Designing a minibinder against a Sce7726 family protein

The target is a Sce7726 family protein from Bacilli, and the sequence used here may cover just one of its domains. The binding site spans several strands, the loops beside them and parts of neighbouring helices, and it is rich in arginine.

Target sequence: MIYVKKLDDNEIRTALITRLSTYKDCKIYEEVTVPSGKARADIVSVNGHVVAYEIKSDYDSIKRLETQIPEYDRNFEMNYIVVGAKFEESISNFVPEYWGIILVRKTRLNTIRLSFIRKAKLNPKLSFTDFLSLLSSNEIKKIATKGKYLEKHLKSSEVRKLFKQDIVKKLDENLSNSIKKSLKKQVRLSLKS

Starting binder, 63 residues: KLNWKKLTDEQREIVGEEFRALWQKGYSDLDEAKVDIRIEFGLDEDDDDDNEILDDILFAVFR

This is the structural model for those sequences.
Amino acid sequence: MIYVKKLDDNEIRTALITRLSTYKDCKIYEEVTVPSGKARADIVSVNGHVVAYEIKSDYDSIKRLETQIPEYDRNFEMNYIVVGAKFEESISNFVPEYWGIILVRKTRLNTIRLSFIRKAKLNPKLSFTDFLSLLSSNEIKKIATKGKYLEKHLKSSEVRKLFKQDIVKKLDENLSNSIKKSLKKQVRLSLKS
Amino acid sequence: KLNWKKLTDEQREIVGEEFRALWQKGYSDLDEAKVDIRIEFGLDEDDDDDNEILDDILFAVFR
Repeated sequence: MIYVKKLDDNEIRTALITRLSTYKDCKIYEEVTVPSGKARADIVSVNGHVVAYEIKSDYDSIKRLETQIPEYDRNFEMNYIVVGAKFEESISNFVPEYWGIILVRKTRLNTIRLSFIRKAKLNPKLSFTDFLSLLSSNEIKKIATKGKYLEKHLKSSEVRKLFKQDIVKKLDENLSNSIKKSLKKQVRLSLKS
Repeated sequence: KLNWKKLTDEQREIVGEEFRALWQKGYSDLDEAKVDIRIEFGLDEDDDDDNEILDDILFAVFR
């Protein structure tokens, strides 16, 4: 009988980054703290949508997951939980159905295999303002002025003098849902650059 | 440090069995599964021999 071998965070992280690097023009960020400061995503990728990955290795507890999920849902368009063999059978009970599941485990041949067990869906709980807040102050100012998203309300010089939080609030209050979708695309493009 | 081109019949069977177990859990995209196996073994997607072996293994899984 072959015992299931444990994988640590670094082994899982390496496998995940290697897999994400096969996507053309995929931008990969590590250790991304959400704007609230209440959560830190292990990996964020931008290849289309902004996708976060939370790693729970065979040495981890999933106890904090309950508090992490709402923060991920506010900030990221799609979310994956990335687990080793310890959580393979149980993890679907601890994440929303719209979260994806990635399994990374050591095989009977002692190789490391990554598998997409369930594809993430678009996150229905995304906060427009928290999503925009992933950008720096300079990035949001550049998008707002060049895209003229506030031109009916403020001059570019006035936008540049606002704090990020005020710019984001004004965008949320004054834009239609159609224009908000266009702005989300600009956020993705900025994060990819 | 497994050599993909020199896998024994038993090792090929293990690769297939490991894949079948995951496929039964709902892994629904064969092309993505091939990418994952190529990464696992360090395979070159443009190597015809590597791809032939992979296709042979997966064909046995699906009959």

The starting binder meets the target mainly through its first two helices. Helix 1 lies along target R105, R108 and L109 and reaches target E88 and E89 at its far end. The loop that follows rests on target S115 and F116, while helix 2 faces the target helix carrying R19 and the target stretch from T111 to L114.

All structures and effects on binding described here are computed predictions, and however reasonable they look, none has been measured. Each design is made from the current lead, meaning the best design up to that point, and is compared with it.

Design 1. V15E and F19W put an acid and a larger aromatic ring into binder helix 1. The original V15 only grazes target L109 and R113, and F19 makes similarly faint contact with target R113. The design ranks far lower than the starting binder. It cannot be placed reliably on the target, so there are no new contacts to read. The added charge or bulk may disturb the binder's own packing, but the effects of the two changes cannot be separated.

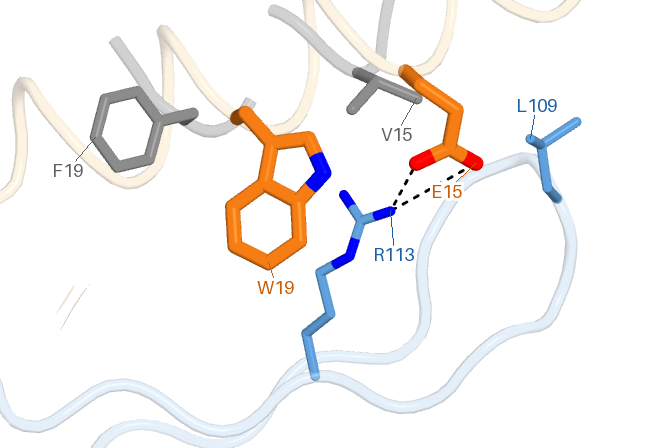
V15E and F19W beside target L109 and R113, with old side chains in gray, new ones in orange and target residues in blue. Each close-up shows one of several predicted models, with close polar atoms joined by dashes; the discussion ignores those that don't recur across predictions.

Design 2. Y27H changes the binder loop after helix 1, where the tyrosine rests against target S115 and F116. Predicted affinity is essentially unchanged, and the tyrosine stays. The histidine only brushes target F116 and I117, which suggests that close packing by this ring is not essential in the starting binder.

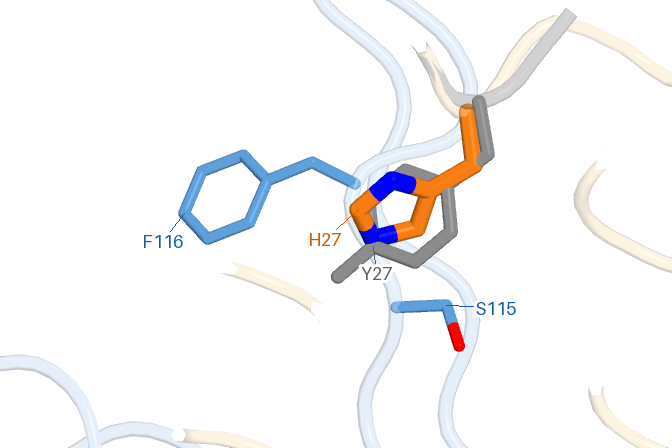
Y27H with target S115 and F116.

Design 3. K25F replaces a lysine in binder helix 1 that forms salt bridges with target E88 and E89. Predicted affinity decreases sharply, and the change is dropped. No dependable binding arrangement emerges. A likely explanation is that this acidic patch on an otherwise basic site needs a positive partner, which a phenyl ring cannot supply.

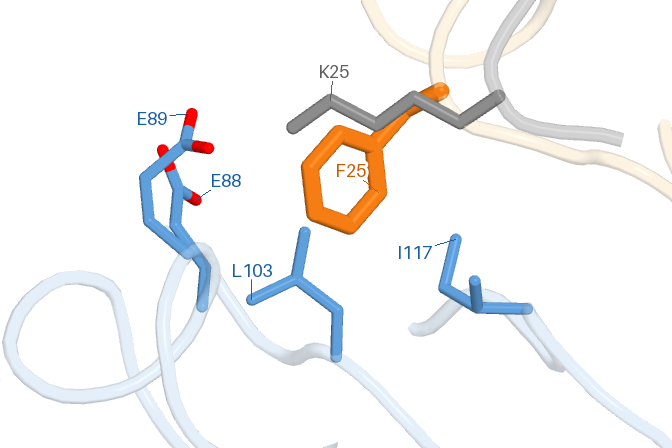
K25F with target E88, E89, L103 and I117.

Design 4. E40Q turns an acid in binder helix 2 into its amide. The glutamate hydrogen-bonds to target T111, lies against target T111, I112 and R113, and forms a salt bridge with that arginine. This design ranks far below the current lead, and its position on the target is uncertain. Because glutamine is nearly the same size and can still form hydrogen bonds, the loss of negative charge next to target R113 is the probable cause.

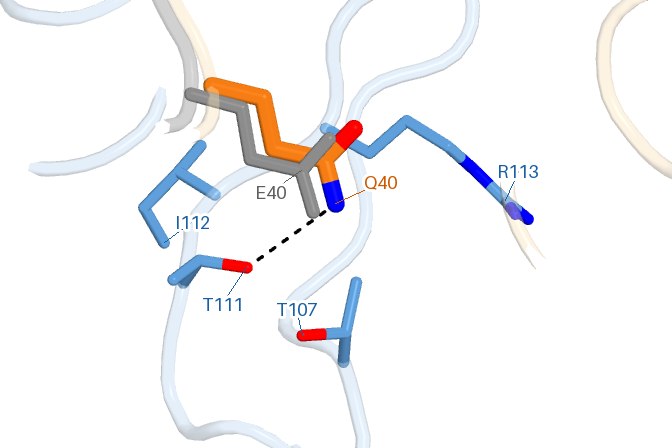
E40Q with target T107, T111, I112 and R113.

Design 5. L22D in binder helix 1 is combined with E32D in helix 2. The leucine makes only glancing contact with target L103, R113, S115 and I117, and the glutamate forms a salt bridge with target K119. Predicted affinity increases, and this design becomes the current lead. Binder D22 forms a salt bridge with target R105 and a hydrogen bond with target S115, while binder D32 pairs with both target R19 and K119 and sits against target F116. Elsewhere, binder L2, E18 and F19 gain packing against target T111, R108 and R113, respectively. Binder E18 and K25 lose their respective salt bridges to target R105 and E89, and binder D36 no longer rests on target L114. Better placement of acids among the target's basic residues plausibly outweighs these losses, though neither change can be credited alone.

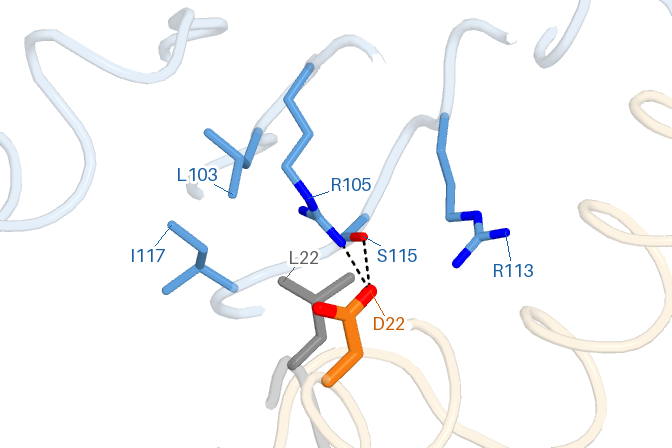
L22D with target L103, R105, R113, S115 and I117.

Design 6. A33I enlarges a residue in binder helix 2 that has no lasting contact with the target. The design ranks about level with the current lead and is not kept. The isoleucine does not engage the target either. Binder D22 loses its hydrogen bond to target S115 and binder D32 its salt bridge to target K119, so those particular links may contribute little.

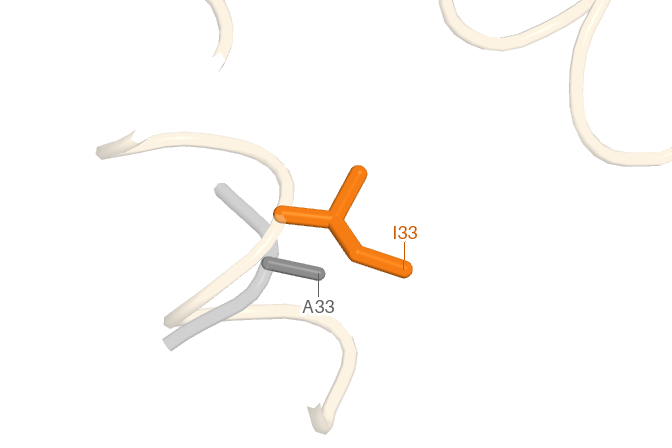
A33I, with no target residue near enough to be shown.

Design 7. Y27D and E40D place aspartates in the binder's loop and helix 2. In the current lead, Y27 hydrogen-bonds to target E88 and packs against target E88, S115 and I117. Binder E40 touches and hydrogen-bonds to target T111 and pairs with target R113. Predicted affinity decreases, so both changes are discarded. Binder D27 now lies against target R118 and K119, with hydrogen bonds to the target backbone at F116 and K119. Binder D40 keeps the salt bridge and packing but loses the hydrogen bond. Binder I14 also parts from target L109, and binder D22 loses its bond to target S115. The shifted loop contacts, the shorter reach of D40 or both could be responsible.

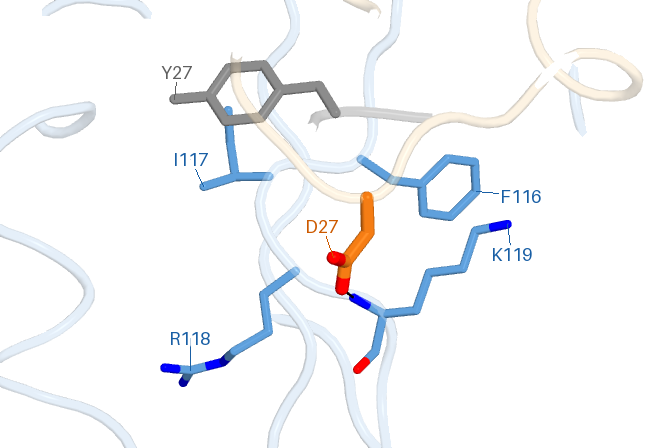
Y27D with target F116, I117, R118 and K119, with the old binder superimposed on the new pose.

Design 8. E18Q neutralizes a glutamate in binder helix 1 that lies against target T107 and R108, hydrogen-bonds to the backbone of that arginine and forms a salt bridge with its side chain. The design ranks lower, and the glutamate stays. Glutamine preserves the backbone hydrogen bond and the contact with target T107 but gives up the salt bridge and packing with target R108. Negative charge seems to add something here that hydrogen bonding alone does not.

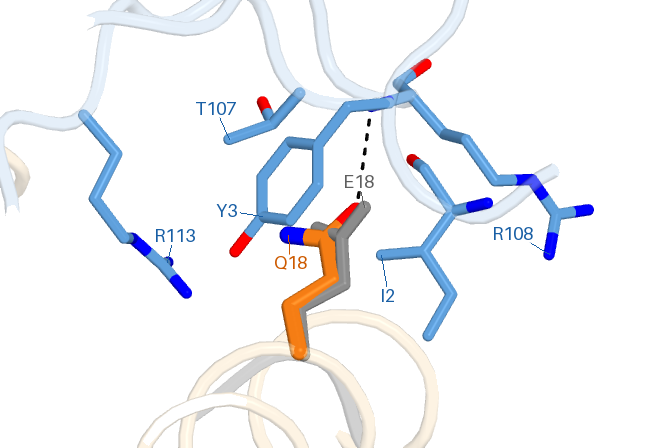
E18Q with target I2, Y3, T107, R108 and R113.

Design 9. K25T and E40I replace charged residues in binder helices 1 and 2 with beta-branched ones. The lysine pairs with target E88, and the glutamate engages target T111 and R113. A large decrease in predicted affinity follows, and neither change is kept. The model finds no convincing way to seat this binder. The lost salt bridges are a likely cause, in line with designs 3 and 4, although the share due to each change is unknown.

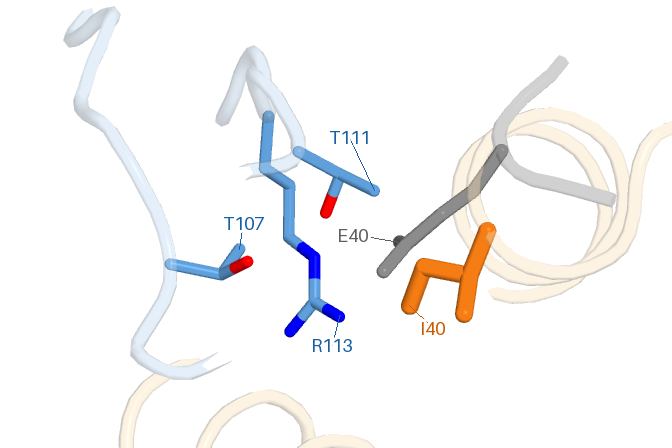
E40I with target T107, T111 and R113, with the variant superimposed on the earlier design's pose.

Design 10. D32F puts an aromatic ring in binder helix 2, where the aspartate forms salt bridges with target R19 and K119 and touches target F116. The result ranks far lower and is set aside. The phenylalanine packs against target F116 and K119 but cannot form salt bridges. Binder Y27 gains a backbone hydrogen bond with target F116, while binder I39 loses contact with target T22. Nonpolar packing is apparently a poor substitute for an acid between these basic side chains.

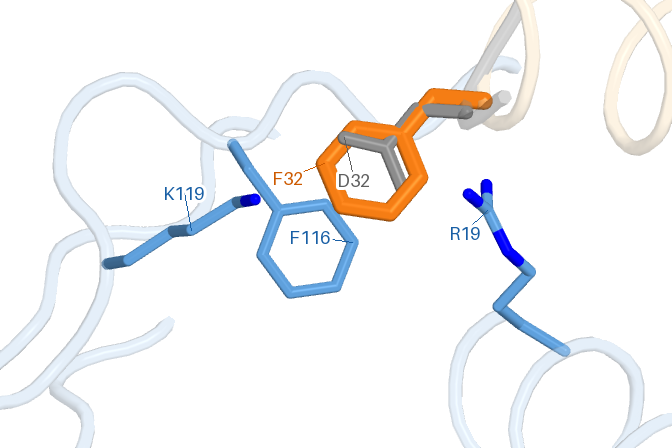
D32F with target R19, F116 and K119.

Design 11. D36E adds one methylene to an acid in binder helix 2 that forms a salt bridge with target R19. The design ranks higher and takes over as the current lead. The glutamate keeps that salt bridge and also reaches target L114, packing against it and hydrogen-bonding to its backbone. Binder K25 meanwhile comes close to the like charge of target R105. The new contacts need not be the source of the gain, since simply removing aspartate, whose short charged side chain is often unfavourable within a helix, could also account for it.

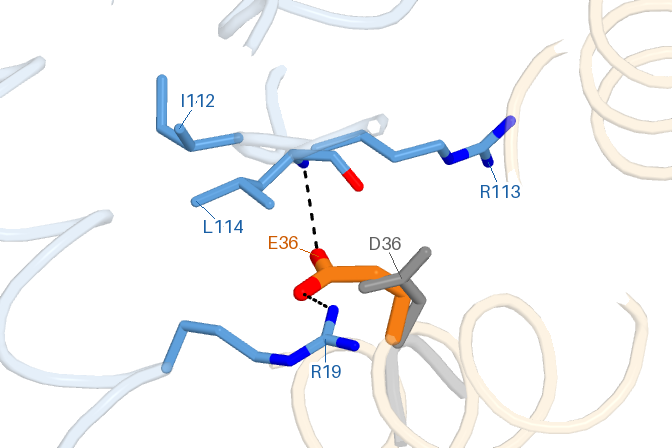
D36E with target R19, I112, R113 and L114.

Design 12. K1H alters the binder's first residue and L54V alters helix 3. Neither original residue is in steady contact with the target. Predicted affinity stays about the same, and the current lead stands. The new side chains do not engage the target either, which probably explains the result. Binder K25 is no longer close to target R105, with no evident benefit.

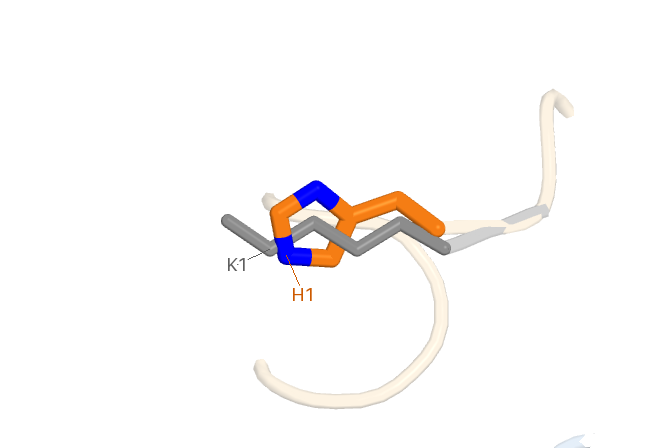
K1H, with no target residue close enough to appear.

Design 13. E36N substitutes a shorter, neutral amide for the binder glutamate that pairs with target R19 and contacts target L114 through packing and a backbone hydrogen bond. The design ranks about the same, so E36 is retained. Asparagine keeps only the hydrogen bond. Salt bridges appear between binder E18 and target R108 and between binder D29 and target K119, and binder K25 moves clear of target R105. These shifts may compensate, or the charge at position 36 may matter little.

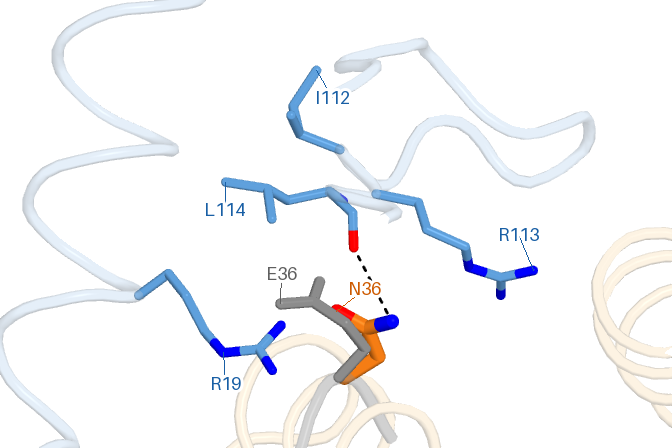
E36N with target R19, I112, R113 and L114.

Design 14. Q11E adds a negative charge early in binder helix 1, where the glutamine leans on target L109. There is no appreciable change in predicted affinity, and the glutamine stays. Glutamate makes the same contact and finds no salt-bridge partner, so the extra charge presumably has little to offer beside a leucine.

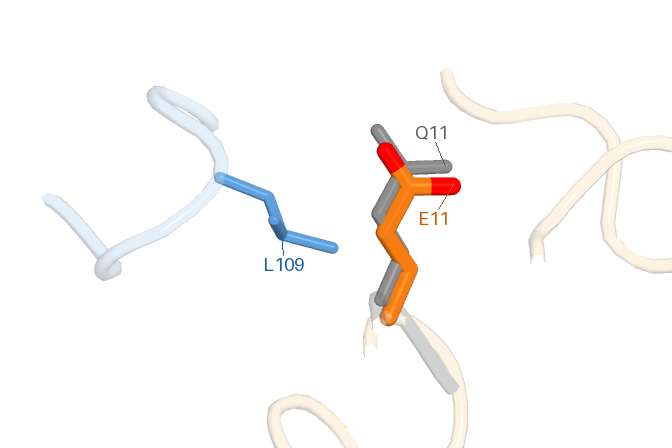
Q11E with target L109.

Design 15. E36A trims the binder glutamate that engages target R19 and L114 down to a methyl side chain. This design ranks alongside the current lead without replacing it. Alanine hardly reaches either target residue. Binder D29 gains a salt bridge with target K119, binder D32 a backbone hydrogen bond to target R19 and binder E40 packing against target R113, while binder K25 again moves away from target R105. With alanine and asparagine both matching glutamate, the gain in design 11 may owe more to losing aspartate than to any glutamate contact, though compensation by neighbours is also possible.

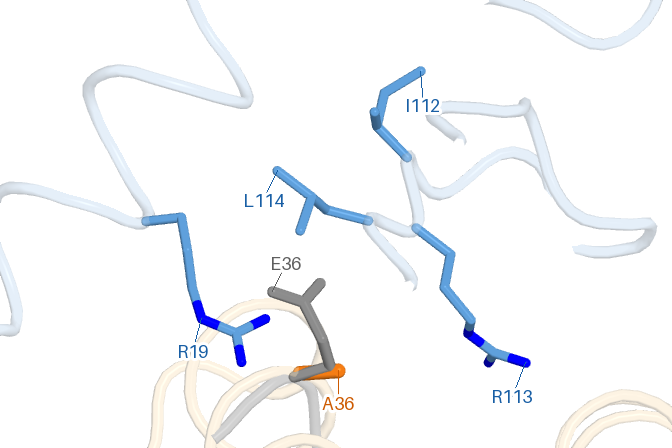
E36A with target R19, I112, R113 and L114.

The best design overall is design 11, which carries L22D, E32D and D36E. It ranks far higher than the starting binder, and its interface is predicted with confidence.

Final binder sequence: KLNWKKLTDEQREIVGEEFRADWQKGYSDLDDAKVEIRIEFGLDEDDDDDNEILDDILFAVFR

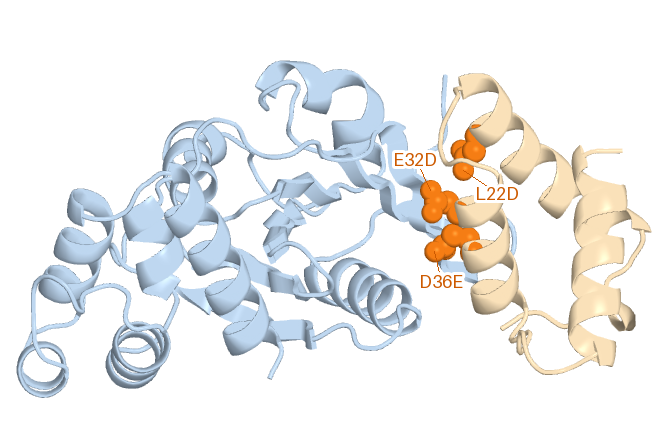
The whole final complex, with the target in pale blue, the binder in pale orange and the side chains changed by L22D, E32D and D36E as orange spheres.

Against this target, the predictions favor acids placed directly opposite the basic residues of the site. The clearest cases are glutamate at binder position 40, facing target T111 and R113, and an acid at position 32, between target R19 and K119. Aspartate at 32 is favored together with aspartate at 22, which faces target R105 and S115, but their benefit is seen only as a pair. Glutamate is preferred to glutamine at binder position 18, although its salt bridge to target R108 comes and goes between models. Binder position 25 calls for the opposite charge, a lysine facing target E88.

Around these charges, the modelled interface has binder L2 and I14 against target L109, binder E17 paired with target R108, and binder V35 and I39 along the target helix bearing R19, all untested by substitution. Binder position 36 accepts glutamate, asparagine or alanine, with aspartate less favored. Position 11 takes glutamine or glutamate, and position 27 tolerates histidine for tyrosine, at least in the starting binder.

The predictions argue against neutralizing binder E18 or E40, putting phenylalanine at 25 or 32, and making the paired changes V15E with F19W, Y27D with E40D, or K25T with E40I. The changes tried outside the interface, at binder positions 1, 33 and 54, bring no predicted gain.